# Tuning a minibinder against a Desulfobulbaceae NUDIX hydrolase

Target, a NUDIX hydrolase from Desulfobulbaceae: MAAGGLIERGQGVSLRIAVIHRRRYHNDWSLPKGKQDPGENLMETARREIYEETGCRVQLNGFAGCIQYFVEETPKVVLYWKMLEINSINIFKPSSEVAKLDWLTPAEALQRLTYEDEKELLSRVYHTSLADPSTKHSSNQFPAALPSLPLTK

Starting minibinder, 92 residues: RRRRRRRRLRRLALKLYKFFRRAFRSGKLLAARRDLRRLFEEIVESLDISPKTMEIFFLLFDAIFEVFENNEEDAEDAFVDLYDRLMRAIDR

This is the structural model for those sequences.
């Protein structure tokens, strides 16, 4: 089991989410996430992995969804939360595993993300946010037609 | 046949959904875990899916209860996600 997050800054047209570049492959842009340690619940895993990968200390702000895939026939499941930073000062430091952190609109993130299952998650979460047509205007609608890439996680 | 199996599985999935909702609203979700899992297993084991795909469904089911211990509202949302995945598998 693994856990990760959609770290949100701003709202509406100013909404940005954190996307990281992993050193593992040349073009591996993905959502921050990691494996559950012994003795952790998934929410503890989510907060710990976000801090380790992004330098952000966060509070969870609602369940976002999950992703399922296989690595060499081993099933993998990742749960994601929306997240808000606890403070406004974060220090991202590149590591041996994570080279960059970018803050992208959902539309930019949808184009940048390497993996189709993460793109699908993003589309569901922010399409769901756009599905309030009655009294609120939302600009979180995503463009379609991103290229397919192999899953490696 | 396939159509008859699909209708049966949809009825069971709706029963699972109603059972979850009743247990959640009444504050009895943890107490209902074993009975909910038994019904979930009946559905998943009747799907035409691989053992590894079945494992994913059980991992997701167990994760809902871990989520519930920390945030009850999140567990409801996680269950809706699981239910949607189950319905897609039934309709496949």
């Amino acid at each position: 089991m693994a856990a990760g997050g959609l770290i949100e800054r701003g709202q509406g047209v100013s909404l940005r989410i954190a996307v990281i570049h992993r050193r593992r492959y040349h073009n591996d842009w993905s959502l921050p996430k990691g494996k559950q340690d012994p003795g952790e619940n998934l929410m503890e895993t989510a907060r710990r992995e976000i801090y380790e990968e992004t330098g952000c200390r966060v509070q969870l702000n609602g369940f976002a969804g999950c992703i399922q895939y296989f690595v060499e026939e081993t099933p993998k499941v990742v749960l994601y939360w929306k997240m808000l930073e606890i403070n406004s000062i974060n220090i991202f430091k590149p590591s041996s595993e994570v080279a960059k952190l970018d803050w992208l609109t959902p539309a930019e993130a949808l184009q940048r993300l390497t993996y189709e299952d993460e793109k699908e998650l993003l589309s569901r979460v922010y399409h769901t946010s756009l599905a309030d047509p009655s009294t609120k205007h939302s600009s979180n609608q995503f463009p379609a037609a991103l290229p397919s890439l192999p899953l490696t996680k | 046949r396939r159509r008859r199996r699909r209708r049966r599985l949809r009825r069971l999935a709706l029963k699972l959904y109603k059972f979850f909702r009743r247990a959640f609203r009444s504050g009895k979700l943890l107490a209902a875990r074993r009975d909910l899992r038994r019904l979930f297993e009946e559905i998943v084991e009747s799907l035409d899916i691989s053992p590894k795909t079945m494992e994913i469904f059980f991992l997701l089911f167990d994760a809902i209860f871990e989520v519930f211990e920390n945030n009850e509202e999140d567990a409801e949302d996680a269950f809706v996600d699981l239910y949607d995945r189950l319905m897609r598998a039934i309709d496949r």

The binder's helix 3 lay across target strand residues C66, Q68, F70, P75, V77, L79 and W81, reaching target Q36, N41, L42 and M43 at its far end. Helix 4 met target G62, F63, C66, Q68 and W81. All structures and binding effects here came from computer prediction, not bench experiments.

## 1. Positions 60, 63, 66 and 85

Introduced together, L to V at position 60, A to L at 63, E to L at 66 and R to E at 85 severely impaired predicted binding. The original residues had touched target C66, V77, L79, L42 and Q68, among others. This candidate had no reliable bound arrangement, so no single substitution could be blamed.

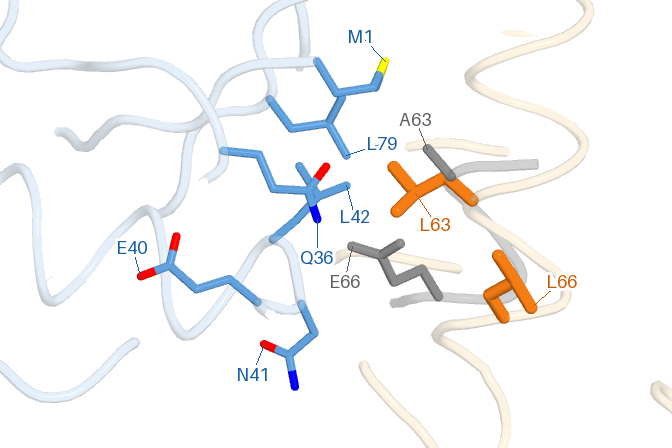
E to L at 66 and A to L at 63, overlaid on the earlier pose near target Q36, L42 and L79, with old side chains gray, new ones orange and target residues blue. The close-ups each come from a single predicted structure, whose polar contacts are dashed; some don't hold up in repeat predictions, and the text doesn't count them.

## 2. Position 59

In the modelled complex, the variant with L to N at position 59 bound less favorably than the current lead, still the starting design. Leucine had rested against target M1 and V77, whereas asparagine reached only M1, and the binder shifted. A polar amide probably suited this greasy patch poorly.

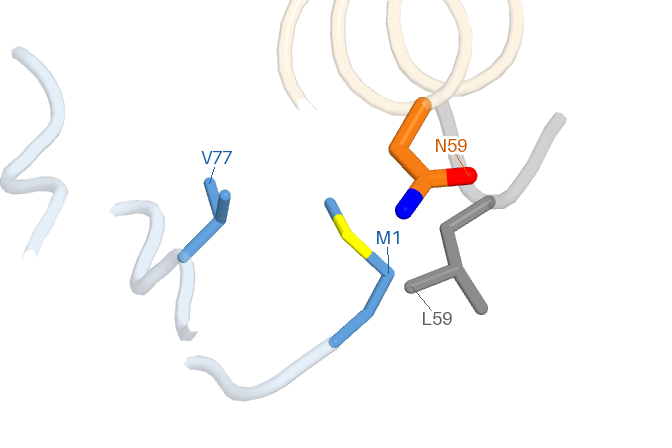
L to N at 59, with target M1 and V77.

## 3. Position 66

The binder with E to F at position 66 was expected to bind far less avidly than the current lead. Glutamate had hydrogen-bonded to target Q36 and the backbone of target L42. Phenylalanine could do neither and merely leaned on L42. The binder moved, and its V67 and D74 lost target W81, suggesting that the acid had helped anchor it.

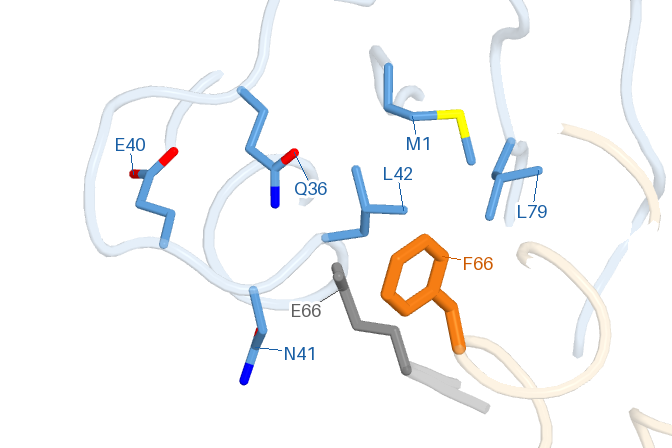
E to F at 66, with target Q36, N41 and L42.

## 4. Position 67

The binder was altered by V to L at position 67, and its predicted grip loosened. Valine had touched only target W81, while leucine also reached target F63 and L79. However, the pose shifted and binder A63 left L79, so the extra bulk may have disturbed the neighboring fit.

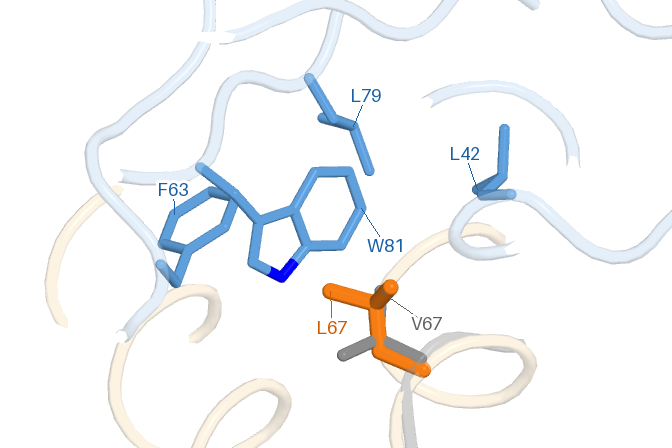
V to L at 67, with the old binder overlaid on the new pose near target F63, L79 and W81.

## 5. Positions 56, 70, 74 and 85

Combining I to V at position 56, N to D at 70, D to S at 74 and R to E at 85 greatly impaired predicted binding. Valine lost target P75, aspartate lost target M43, and serine kept its hydrogen bond to target W81 but not to the F63 backbone. Glutamate gave up arginine's bonds to target C66 and Q68. Any of these losses could have contributed.

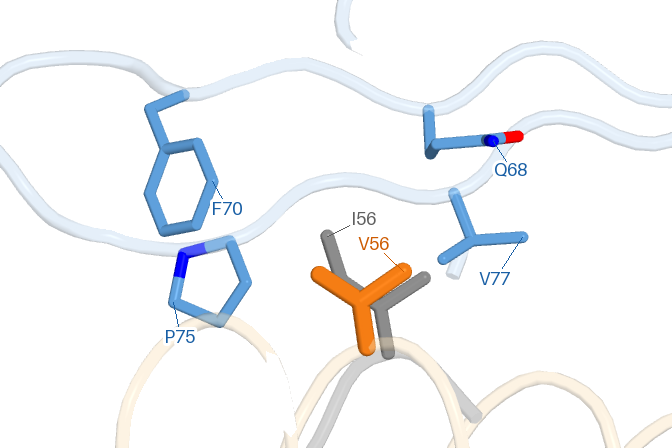
I to V at 56, with target Q68, F70 and P75.

## 6. Positions 66 and 74

With E to S at position 66 and D to F at 74, the modelled candidate bound less favorably than the current lead. Serine still touched target L42 and phenylalanine target F63, but both acids' hydrogen bonds vanished. The binder shifted, pulling its I56 off target Q68 and F70. Packing alone apparently could not replace those polar anchors.

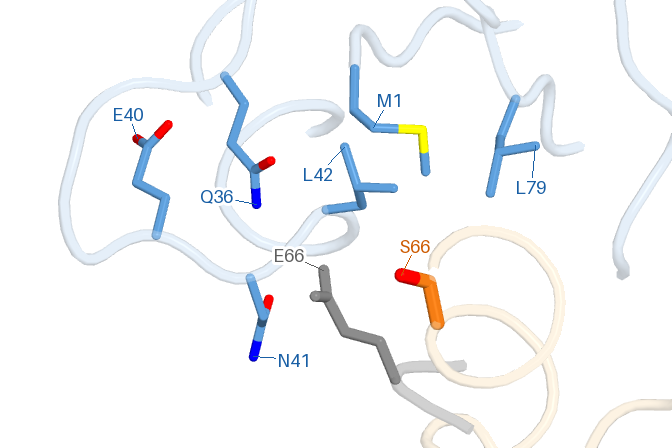
E to S at 66, with target Q36, N41 and L42.

## 7. Position 52

The binder with K to R at position 52 was expected to bind about as avidly as the current lead. Arginine kept lysine's contacts with target F70 and E73 and added a salt bridge to E73. Such bridges often gain little when water competes for both charges. The substitution was not kept at this stage.

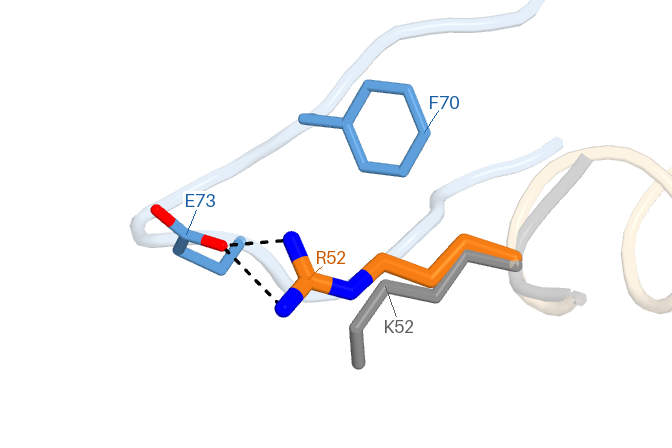
K to R at 52, with the old binder overlaid on the new pose near target F70 and E73.

## 8. Positions 66 and 70

The binder received E to K at position 66 and N to M at 70, and its computed grip weakened. Lysine lay against target M1 and L42 without glutamate's hydrogen bonds. Methionine left target N41 and M43 for W81, and the pose changed. Losing polar attachments at both positions was a plausible cause.

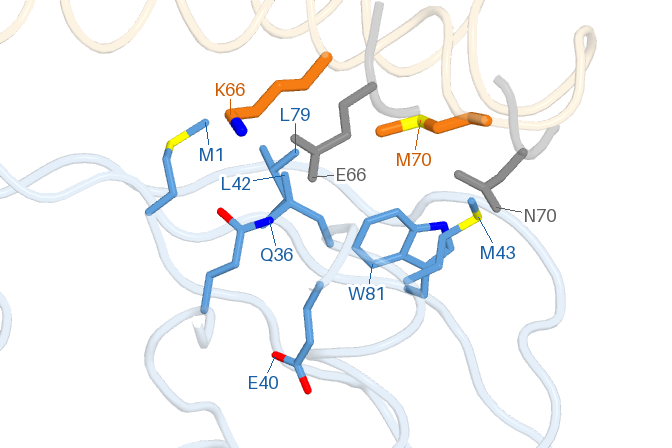
E to K at 66 and N to M at 70, with target M1, L42, M43 and W81.

## 9. Positions 53, 60, 67 and 70

Together, T to W at position 53, L to I at 60, V to Y at 67 and N to D at 70 sharply impaired predicted binding. Tryptophan gained packing against target F70, and isoleucine kept leucine's partners. Tyrosine spread over target M43, L60, F63 and W81, while aspartate lost the bond to target N41. The binder shifted and its E66 and D74 each lost a hydrogen bond, possibly through crowding at 67.

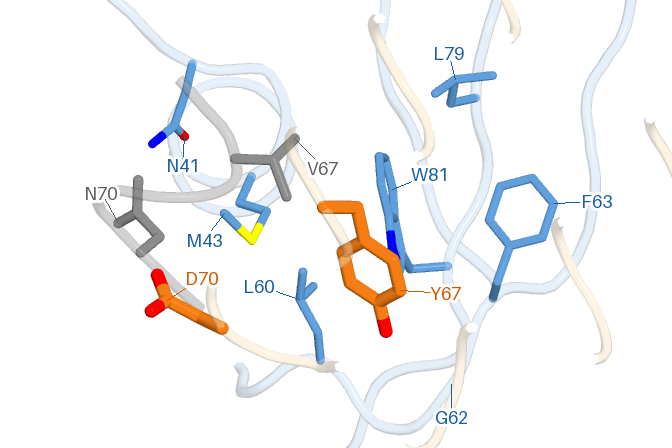
V to Y at 67 and N to D at 70, with target N41, M43, F63 and W81.

## 10. Position 70

In the modelled complex, the variant with N to Q at position 70 bound more favorably and became the current lead. Glutamine preserved the hydrogen bond to target N41 and the contact with target M43, and added packing against N41. Binder N71 also reached M43. The extra methylene probably let the same amide sit more snugly.

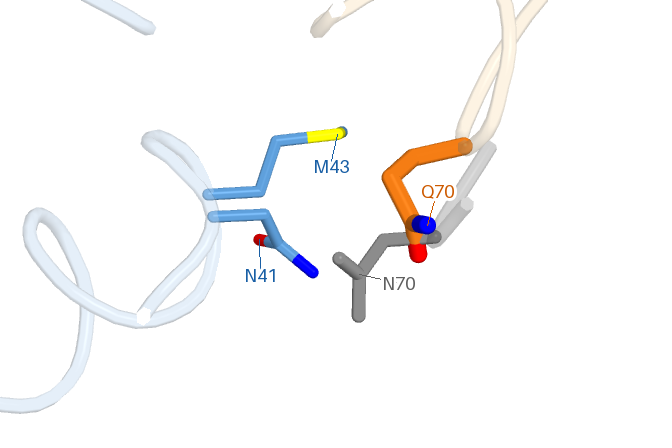
N to Q at 70, with target N41 and M43.

## 11. Position 55

The binder with E to Q at position 55 was expected to bind about as avidly as the current lead, which stayed unchanged. Although the pose moved, both side chains rested on target P75, a contact that seemed not to need a charge.

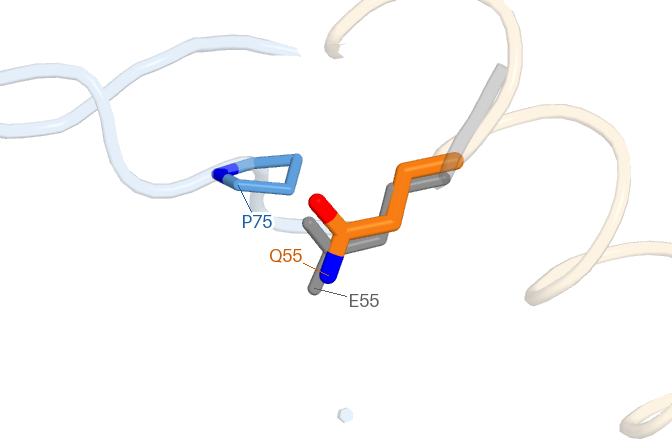
E to Q at 55, with target P75.

## 12. Positions 52, 71, 77 and 81

The binder was altered by K to Y at position 52, N to V at 71, D to S at 77 and D to L at 81, and its predicted grip loosened greatly. Tyrosine and valine kept their predecessors' partners. Serine nearly lost target F63, while leucine settled against target F63 and G65. Binder A63 lost target L79, and binder R85 stopped packing against target C66. These modest changes did not readily explain so large a drop.

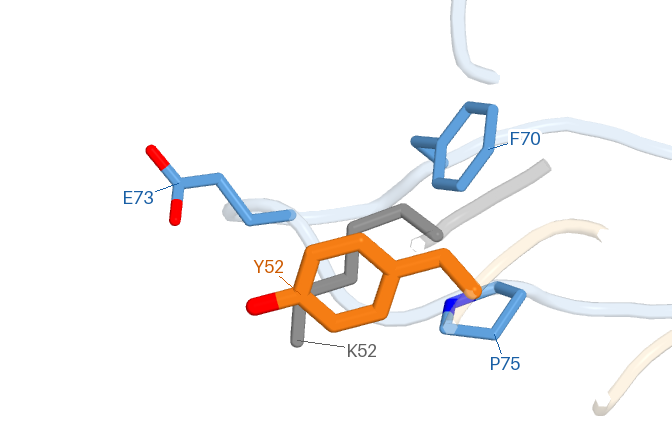
K to Y at 52, with target F70, E73 and P75.

## 13. Positions 48, 52, 57 and 60

Introduced together, D to G at position 48, K to R at 52, F to Y at 57 and L to Q at 60 improved predicted binding, and all four entered the current lead. Positions 48 and 57 had no lasting target contact before or after, and arginine again bridged to target E73. Glutamine kept target C66 and traded leucine's contact with target V77 for a hydrogen bond to target Q68, while binder R85 let go of C66. Since arginine alone had been neutral, the glutamine bond was a tempting explanation, but it was never isolated.

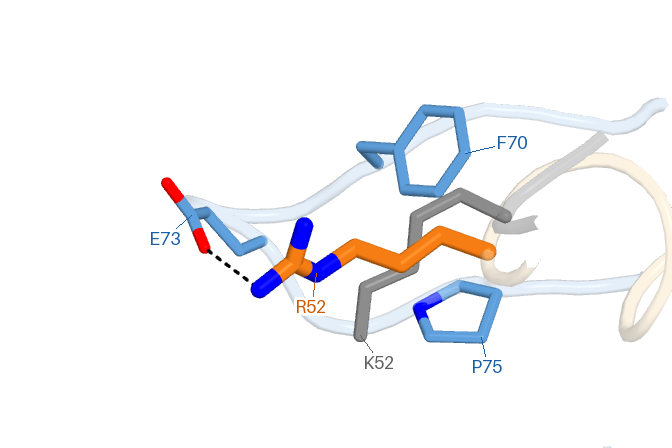
K to R at 52, with target F70, E73 and P75.

## 14. Position 55

Modelled on this new background, the variant with E to Q at position 55 bound about as favorably as the current lead and was not kept. Glutamine again simply took over glutamate's contact with target P75.

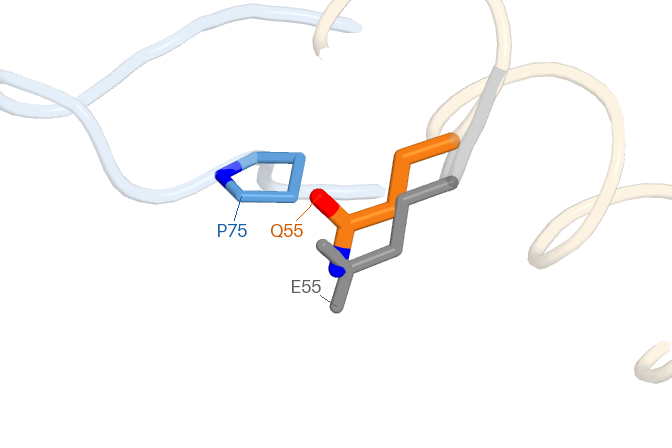
E to Q at 55, with target P75.

## 15. Position 67

The binder with V to F at position 67 was expected to bind less avidly than the current lead. Phenylalanine extended beyond target W81 to N41, M43 and L79, but binder A63 lost target L79 and binder E66 lost target L42. As with leucine and tyrosine, a larger residue seemed to gain contacts at its neighbors' expense.

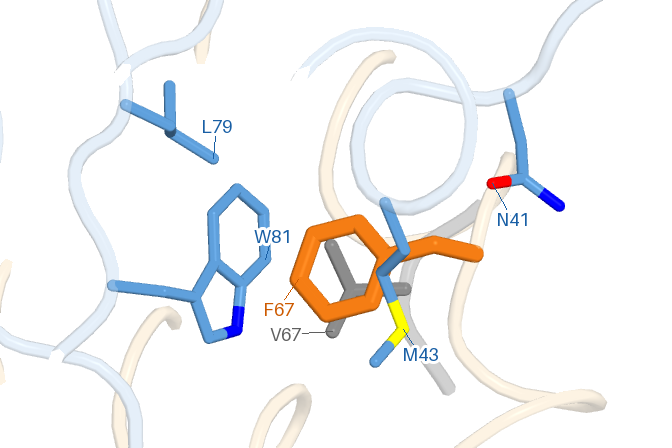
V to F at 67, with target N41, M43, L79 and W81.

## 16. Positions 66 and 76

The binder received E to D at position 66 and E to F at 76. Its predicted grip tightened, and both substitutions were kept. Aspartate dropped the bond to target Q36 but held the backbone of target L42 and packed against N41. Where glutamate at 76 had made no stable contact, phenylalanine met target T152 and K153, and binder E73 and D77 formed salt bridges to K153. Engaging the target's tail may have driven the gain, though neither substitution was tried alone.

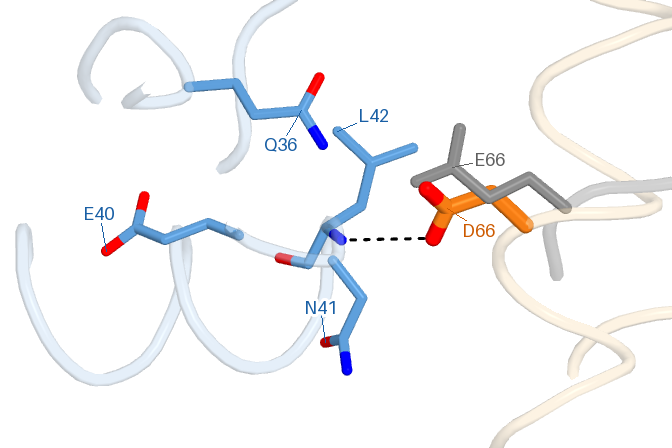
E to D at 66, with target Q36, N41 and L42.

## What the predictions favored

Candidate 16 was the best overall, with a confidently modelled interface and far better predicted binding than the start. It carried G48, R52, Y57, Q60, D66, Q70 and F76.

Final sequence: RRRRRRRRLRRLALKLYKFFRRAFRSGKLLAARRDLRRLFEEIVESLGISPRTMEIYFLQFDAIFDVFEQNEEDAFDAFVDLYDRLMRAIDR

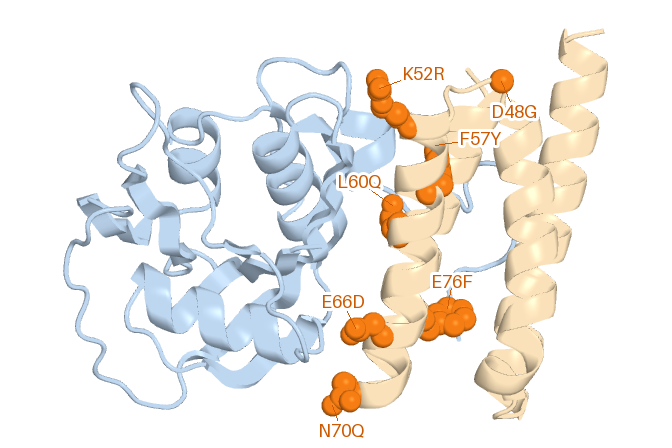
The final complex, with the target pale blue, the binder pale orange and side chains that differ from the start as orange spheres.

The predictions favored a compact hydrophobic center on helix 3: binder I56 against target F70 and P75, L59 against target M1 and V77, A63 against target L79, and V67 against target W81. Around it they favored polar anchors, namely an acid at 66 for the target L42 backbone and glutamine at 70 for target N41. Support for D74 bonding to target F63 and W81, Q60 and R85 bonding to target Q68, and F76 with nearby acids meeting target K153 came only from combined substitutions.

Binder position 52 accepted lysine or arginine, and 55 glutamate or glutamine. The changes to avoid, on these predictions, were enlarging V67, putting a polar residue like asparagine at 59, and removing the acid at 66.